# Side-chain edits to a minibinder for a DUF1330 domain

A partly nonpolar surface ringed by charge poses two problems for a binder: it must cover the hydrocarbon and accommodate the polar groups beside it. Such a site lies on a DUF1330 domain-containing protein from Halomonadaceae, where proline, tryptophan, leucine and valine sit among acidic residues and next to a strand carrying arginine and glutamine. All structures and binding changes described here come from computation, not laboratory measurement.

Target sequence: MSHVYVVGQVTVNDPERWLDYVERIPETLASWGGEVIMRGQRASTLAGQPGHPNIVMLRFPDMHAVEQWYDSPEYQALIPLRDAAAQVDLAAYEG

Starting binder, 80 residues: PSITERLAAHIDEADNLSDIRFFFNIFVLIVEFRGLTPSPKAAEVYRLLASVAQLLKENDPASRPEIKRKVRRAAELLDQ

Predicted starting complex, target first:
Amino acid sequence: MSHVYVVGQVTVNDPERWLDYVERIPETLASWGGEVIMRGQRASTLAGQPGHPNIVMLRFPDMHAVEQWYDSPEYQALIPLRDAAAQVDLAAYEG
Amino acid sequence: PSITERLAAHIDEADNLSDIRFFFNIFVLIVEFRGLTPSPKAAEVYRLLASVAQLLKENDPASRPEIKRKVRRAAELLDQ
Repeated sequence: MSHVYVVGQVTVNDPERWLDYVERIPETLASWGGEVIMRGQRASTLAGQPGHPNIVMLRFPDMHAVEQWYDSPEYQALIPLRDAAAQVDLAAYEG
Repeated sequence: PSITERLAAHIDEADNLSDIRFFFNIFVLIVEFRGLTPSPKAAEVYRLLASVAQLLKENDPASRPEIKRKVRRAAELLDQ
């Protein structure tokens, strides 16, 4: 059974609020088997026009886990902080 | 603890360059948003950050102790 990967592409607008958000994310993931597996910063553009310099990748056991996490009261409560801190494109990908 | 102290702690705890880069980028943004008043202390902070950025660009895991040390020093100077 393949995992599901949630990829965030991020431009930080308020780095203090962004750190606050980042520090609170791990506790929202644990109940759903989610894990941060990669954080990256764009080193080069090889083709196209990437819109964001930063990437975060989360791994979940399946799409149900992603939906439960995203809709959870704990994560939903962080969305105002996320949106105040950064511009985020967030999508789930089946691996 | 201060924002830069928290960031230095995350960098100290990180086991890979990707996580170090992630938190270092936030550290740099904090410094840029503050807009340090010119001084010998500010100049040293900028030299440390530039050195860390170069080490990260070189992408050598053996540089992690030096990176962590330089970030700690920059955080100390900012908290004075």

The binder meets the target through helices 1 and 2. Each mutant is built from and compared with the baseline, the best design so far. Edited positions always belong to the binder.

## Helix 2 and the neighbouring face of helix 1

The first mutant combines R to N at position 6, D to Y at position 19 and L to W at position 29, and is a far poorer predicted binder. In the baseline, binder R6 forms salt bridges with target D20 and E23, binder D19 pairs with target R39, and binder L29 rests on target V12 and P15. The mutant cannot be placed reliably on the target, so the effects of lost charge and added bulk remain unresolved.

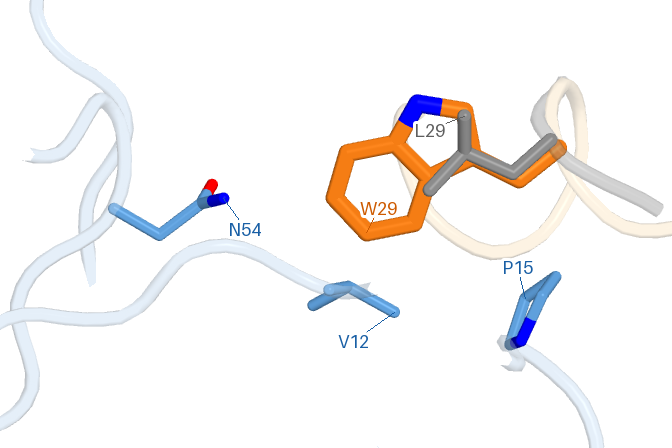
L to W at position 29 near target V12, P15 and N54, with the old side chain gray, the new one orange and target residues blue. These views use one predicted model apiece and draw its polar contacts as dashes; only those that persist from model to model count as bonds in the text.

With F to W at position 22, F to R at position 33 and A to S at position 53, the design is expected to be a stronger binder. The larger ring at 22 keeps target V22 and R39 and extends to W18 and G40. Arginine at 33 still lies against target P15 and now hydrogen-bonds to the backbone of N13, which phenylalanine's ring cannot do. Position 53, in helix 3, has no lasting target contact before or after. All three edits enter the baseline, although this comparison cannot divide the credit.

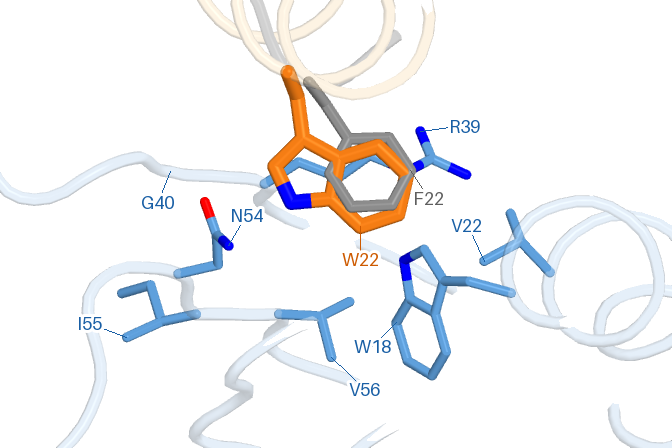
F to W at position 22, with target W18, V22, R39 and G40.

L to E at position 7 gives a poorer predicted binder. Both side chains touch target L19, but a carboxylate is probably ill suited to that nonpolar neighbour. Binder I26 also loses target P15, and a new salt bridge from binder R33 to target D14 does not compensate.

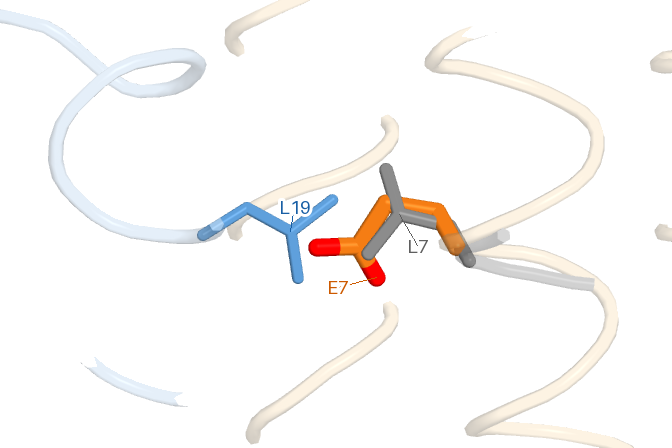
L to E at position 7, beside target L19.

A mutant with R to V at position 6, I to L at position 30 and R to V at position 33 is expected to be a much weaker binder. Nonpolar contact persists, from position 6 to target L19 and from 30 and 33 to target P15. The salt bridges to target D20 and E23 and the hydrogen bond to N13 disappear, suggesting that packing alone cannot replace them.

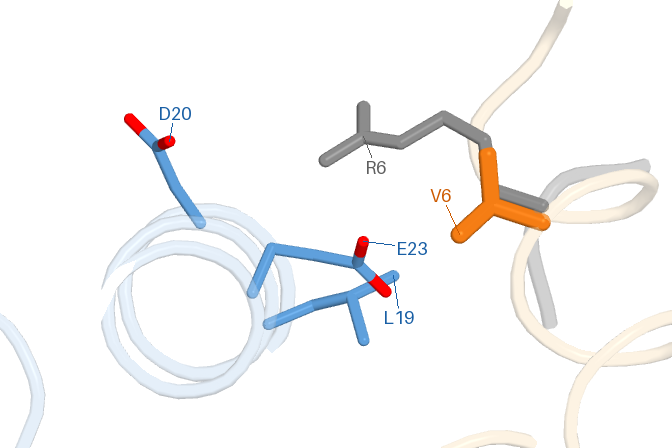
R to V at position 6, with target L19, D20 and E23.

After W to L at position 22, the expectation is a weaker binder. Leucine retains target R39 but gives up W18, V22 and G40, and binder F23 loses its own contact with that arginine. A broad ring appears to span the target's helix and strand better than a small branched chain.

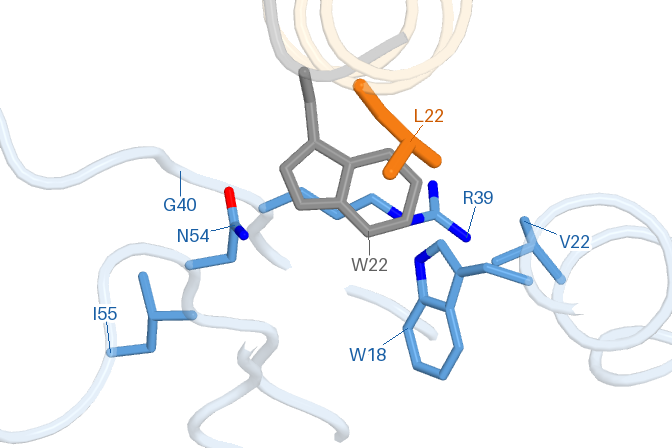
W to L at position 22, with target W18, V22, R39 and G40.

Combining I to M at position 3, R to I at position 6 and I to Y at position 26 yields a far poorer predicted binder. No dependable bound arrangement emerges. Binder I3 previously touched target E16 and L19, and binder I26 lay on target P15 and W18. Tyrosine may crowd that patch, but the charge at position 6 is removed at the same time.

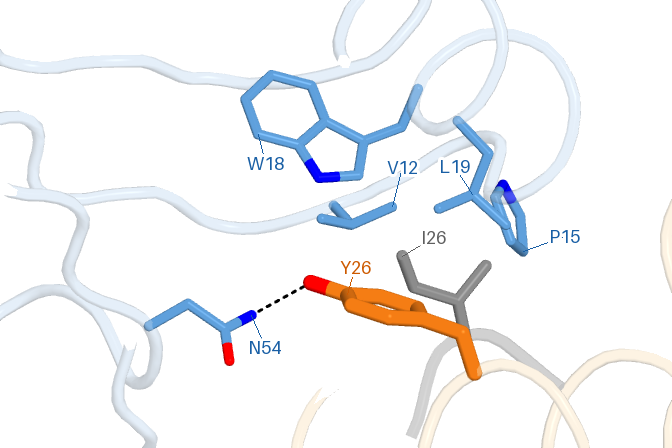
I to Y at position 26, with target V12, P15, W18 and L19.

Predicted binding is essentially unchanged by L to I at position 7, D to E at position 19 and L to I at position 78. Position 7 still meets target L19, glutamate preserves the salt bridge to target R39, and position 78, in helix 4, stays off the interface. The chemistry is conserved, and the baseline is retained.

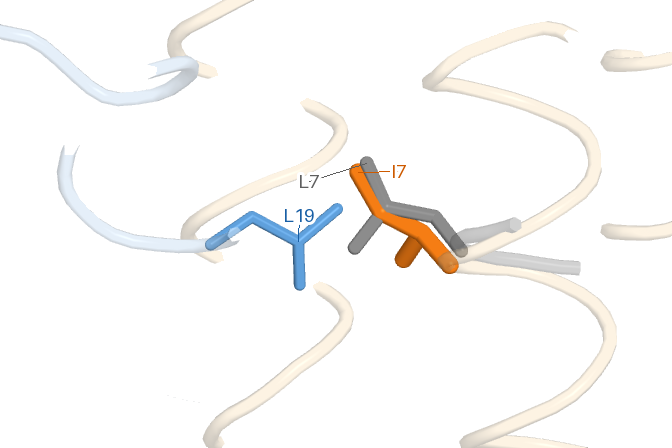
L to I at position 7, beside target L19.

On its own, R to V at position 33 makes a poorer predicted binder. Valine keeps the contact with target P15 but cannot hydrogen-bond to the N13 backbone, which supports a polar role for the arginine. The decline is smaller than when positions 6 and 30 change as well, implying an added cost from one or both of those edits.

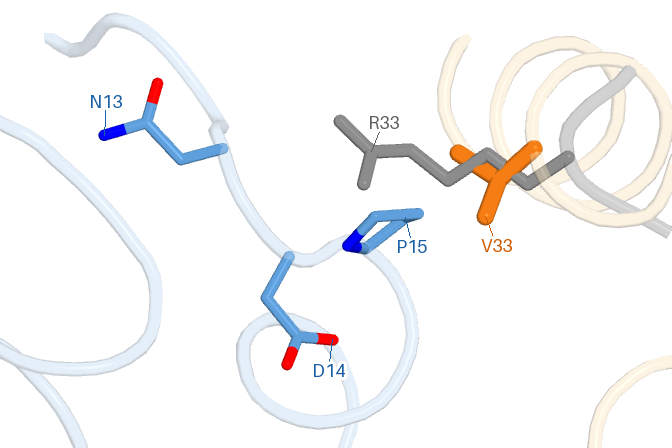
R to V at position 33, with target N13, D14 and P15.

The mutant carrying L to F at position 7, I to M at position 26 and I to Y at position 30 is a comparable predicted binder. Phenylalanine reaches target P15 as well as L19, methionine keeps W18 but leaves P15, and tyrosine remains on P15. Coverage of this patch seems to be redistributed without net benefit, and the edits are not kept.

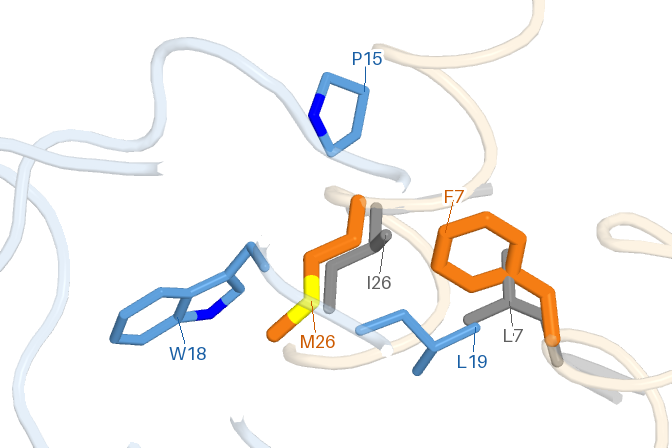
I to M at position 26 and L to F at position 7, with target P15, W18 and L19.

## The target strand and its surroundings

A much weaker binder is expected from D to W at position 19, N to L at position 25 and R to I at position 33. The new side chains all touch the target, at V36 and R39, at Q41 and at P15 respectively. However, the salt bridge to target R39 and the hydrogen bonds to Q41 and N13 are gone. Hydrophobic cover probably serves these polar groups poorly.

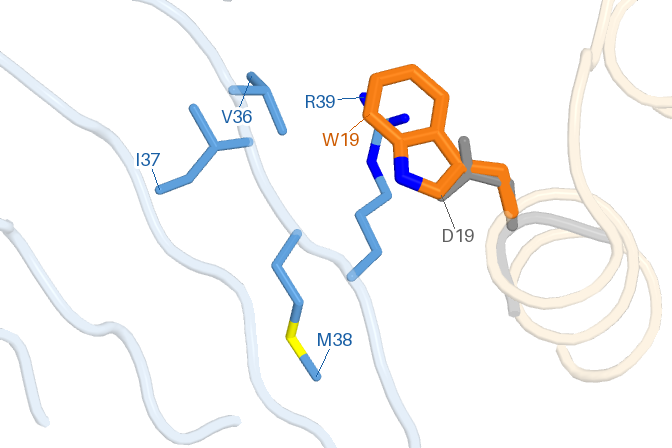
D to W at position 19, with target V36, I37, M38 and R39.

S to D at position 18, R to Y at position 21 and F to L at position 23 together produce a far poorer predicted binder. Aspartate loses the serine's hydrogen bond to the backbone of target R39, and leucine gives up the phenylalanine's packing against target L19, V22 and R39. Tyrosine makes fuller contact with target Q41, but the salt bridge from binder D19 also breaks, suggesting that the disturbance spreads along helix 2.

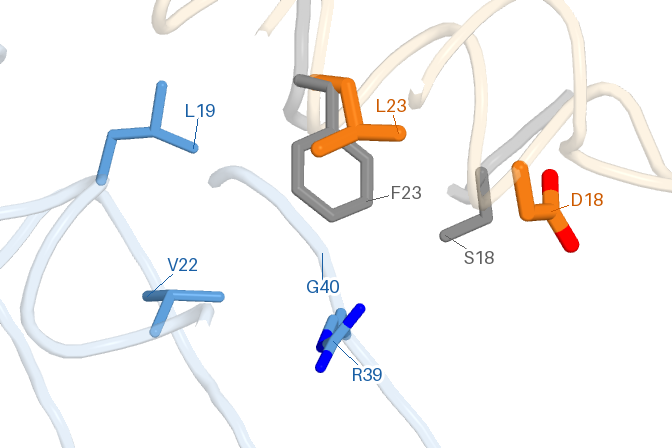
F to L at position 23 and S to D at position 18, with target L19, V22, R39 and G40.

## Helix 1 and the target's helical face

T to W at position 4 gives a better predicted binder and is carried into the baseline. Neither side chain makes sustained contact with the target. Elsewhere, binder R34 gains a salt bridge to target E16, while binder I26 loses target P15. The effect may be indirect, and the contacts do not establish its cause.

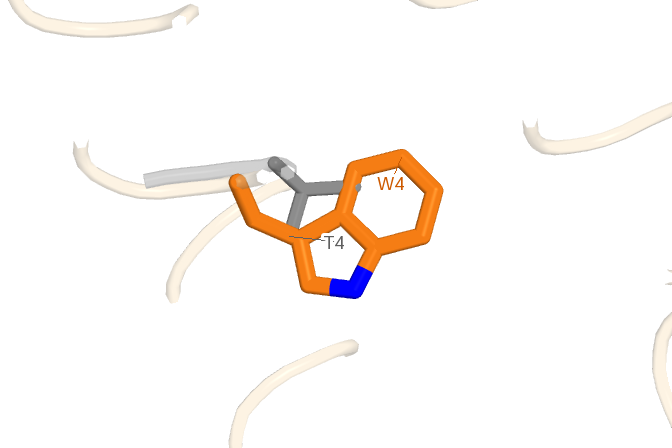
T to W at position 4, with no target residue close enough to be drawn.

With R to N at position 6, F to M at position 23 and I to Y at position 30, the mutant is expected to be a much weaker binder. Its position on the target is too uncertain to read contacts. Tyrosine at 30 replaces packing against target P15 and E16 but is tolerated in an earlier combination, so the lost charge at 6 and lost ring at 23 are likelier causes.

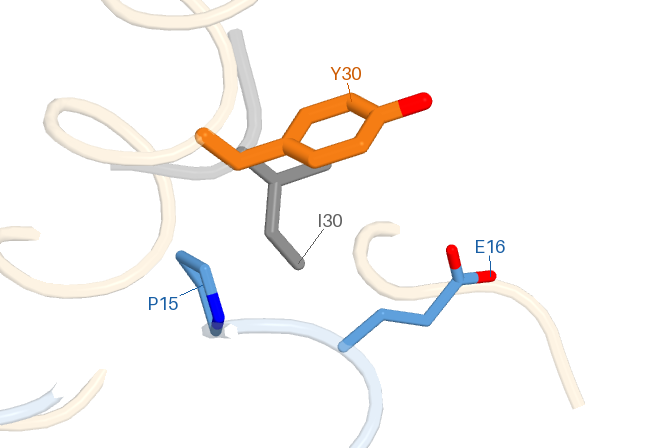
I to Y at position 30, beside target P15 and E16.

## The strand, acidic rim and loop

The combination of R to F at position 21, F to V at position 23 and N to L at position 25 is a far poorer predicted binder. Valine no longer reaches target L19, V22 or R39. Positions 21 and 25 both pack against target Q41, but the asparagine's hydrogen bond is lost. As in the mutant with leucine at 23, binder D19 separates from target R39, hinting that the ring helps seat helix 2.

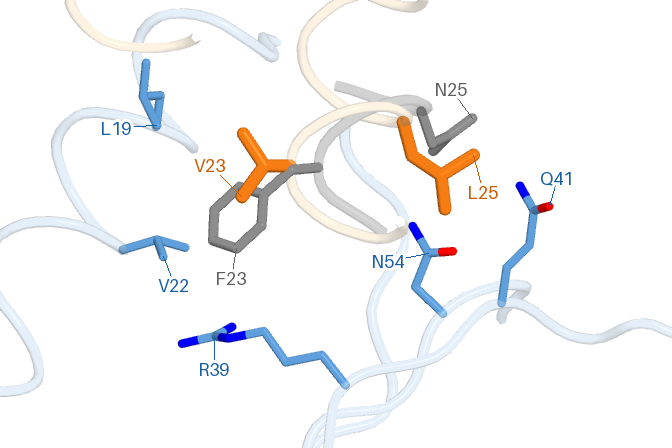
N to L at position 25 and F to V at position 23, with target L19, V22, R39 and Q41.

S to V at position 18 is expected to make a weaker binder. Valine only grazes target R39 and has no hydroxyl to bond with its backbone. Aspartate also fails to make this bond in its mutant, so a small, neutral polar group seems the better fit.

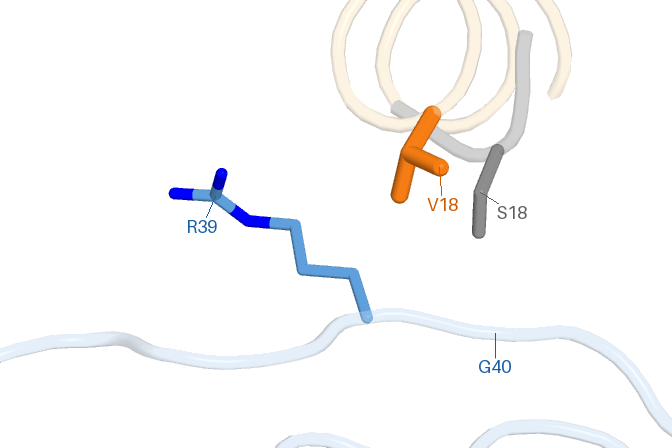
S to V at position 18, beside target R39 and G40.

The single edit R to Q at position 6 yields a far poorer predicted binder. Shorter and uncharged, glutamine forms no salt bridge with target D20 or E23 and only brushes L19 and E23. Binder F23 loses target L19 too. This isolates a large cost at position 6 and suggests that polarity cannot substitute for arginine's charge and reach.

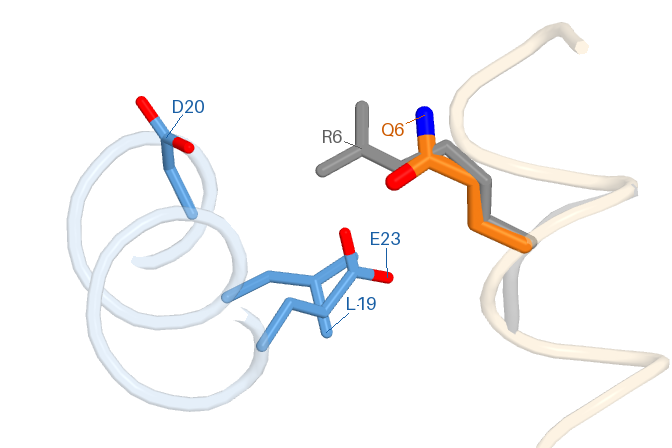
R to Q at position 6, with target L19, D20 and E23.

A much weaker binder is also expected from R to I at position 6, D to R at position 19 and R to K at position 33. Isoleucine touches target L19 and E23 without forming salt bridges, and the new arginine puts positive charge beside target R39. Lysine preserves this baseline's salt bridge to target D14 and contact with P15, but loses the hydrogen bond to N13. Each edit plausibly contributes.

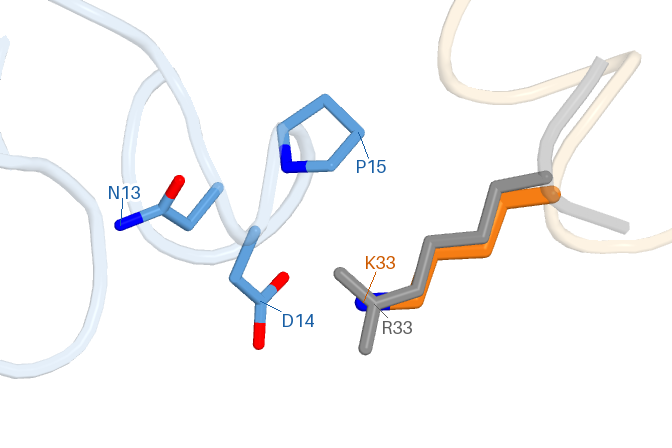
R to K at position 33, with target N13, D14 and P15.

R to Y at position 21, made alone, leaves predicted binding about the same and is not adopted. Tyrosine lies against target Q41, which arginine hardly reaches, yet the added contact brings no clear benefit. The earlier decline involving this edit therefore probably arises at position 18, position 23 or both.

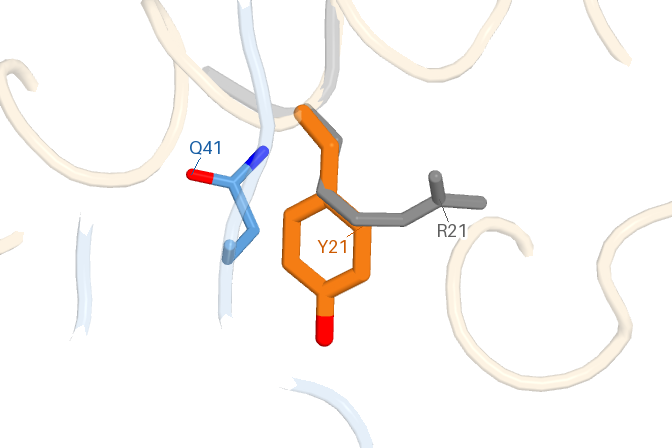
R to Y at position 21, beside target Q41.

## The complete interface

The best design carries T to W at position 4, F to W at position 22, F to R at position 33 and A to S at position 53. It is a far better predicted binder than the starting design, and its interface is modelled with confidence.

Final binder: PSIWERLAAHIDEADNLSDIRWFFNIFVLIVERRGLTPSPKAAEVYRLLASVSQLLKENDPASRPEIKRKVRRAAELLDQ

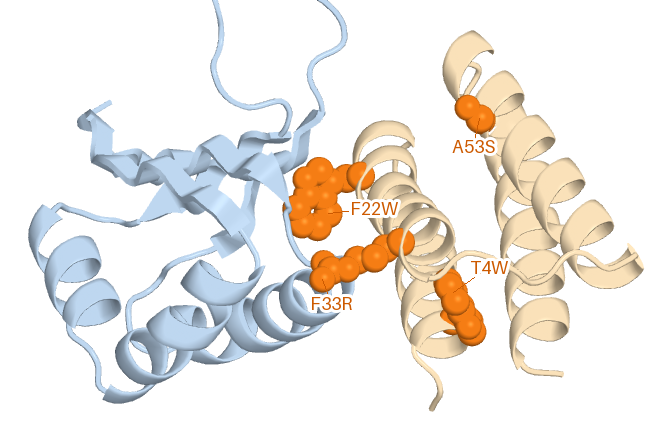
The final complex, with the target pale blue, the binder pale orange and side chains that differ from the start shown as orange spheres.

The predictions favor an aromatic centre, with binder W22 and F23 covering target L19, V22, R39 and G40. Nonpolar side chains at binder positions 3, 7, 26, 29 and 30 extend the cover over target V12, P15, W18 and L19, with some latitude in shape at 7, 26 and 30. Binder W4 is favored for reasons that remain unclear.

Around that centre, they favor matched polar partners. Arginine at binder position 6 pairs with target D20 and E23, and arginine at 33 engages target D14 and the N13 backbone. Along the target strand, serine at binder position 18 bonds to the R39 backbone and an acid at 19 pairs with its side chain. Asparagine at 25 bonds to target Q41, although its contribution is never isolated.

The predictions disfavor removing the charge at position 6, placing an acid at 7, shrinking the rings at 22 or 23, and trading salt bridges or hydrogen bonds for hydrophobic contact alone.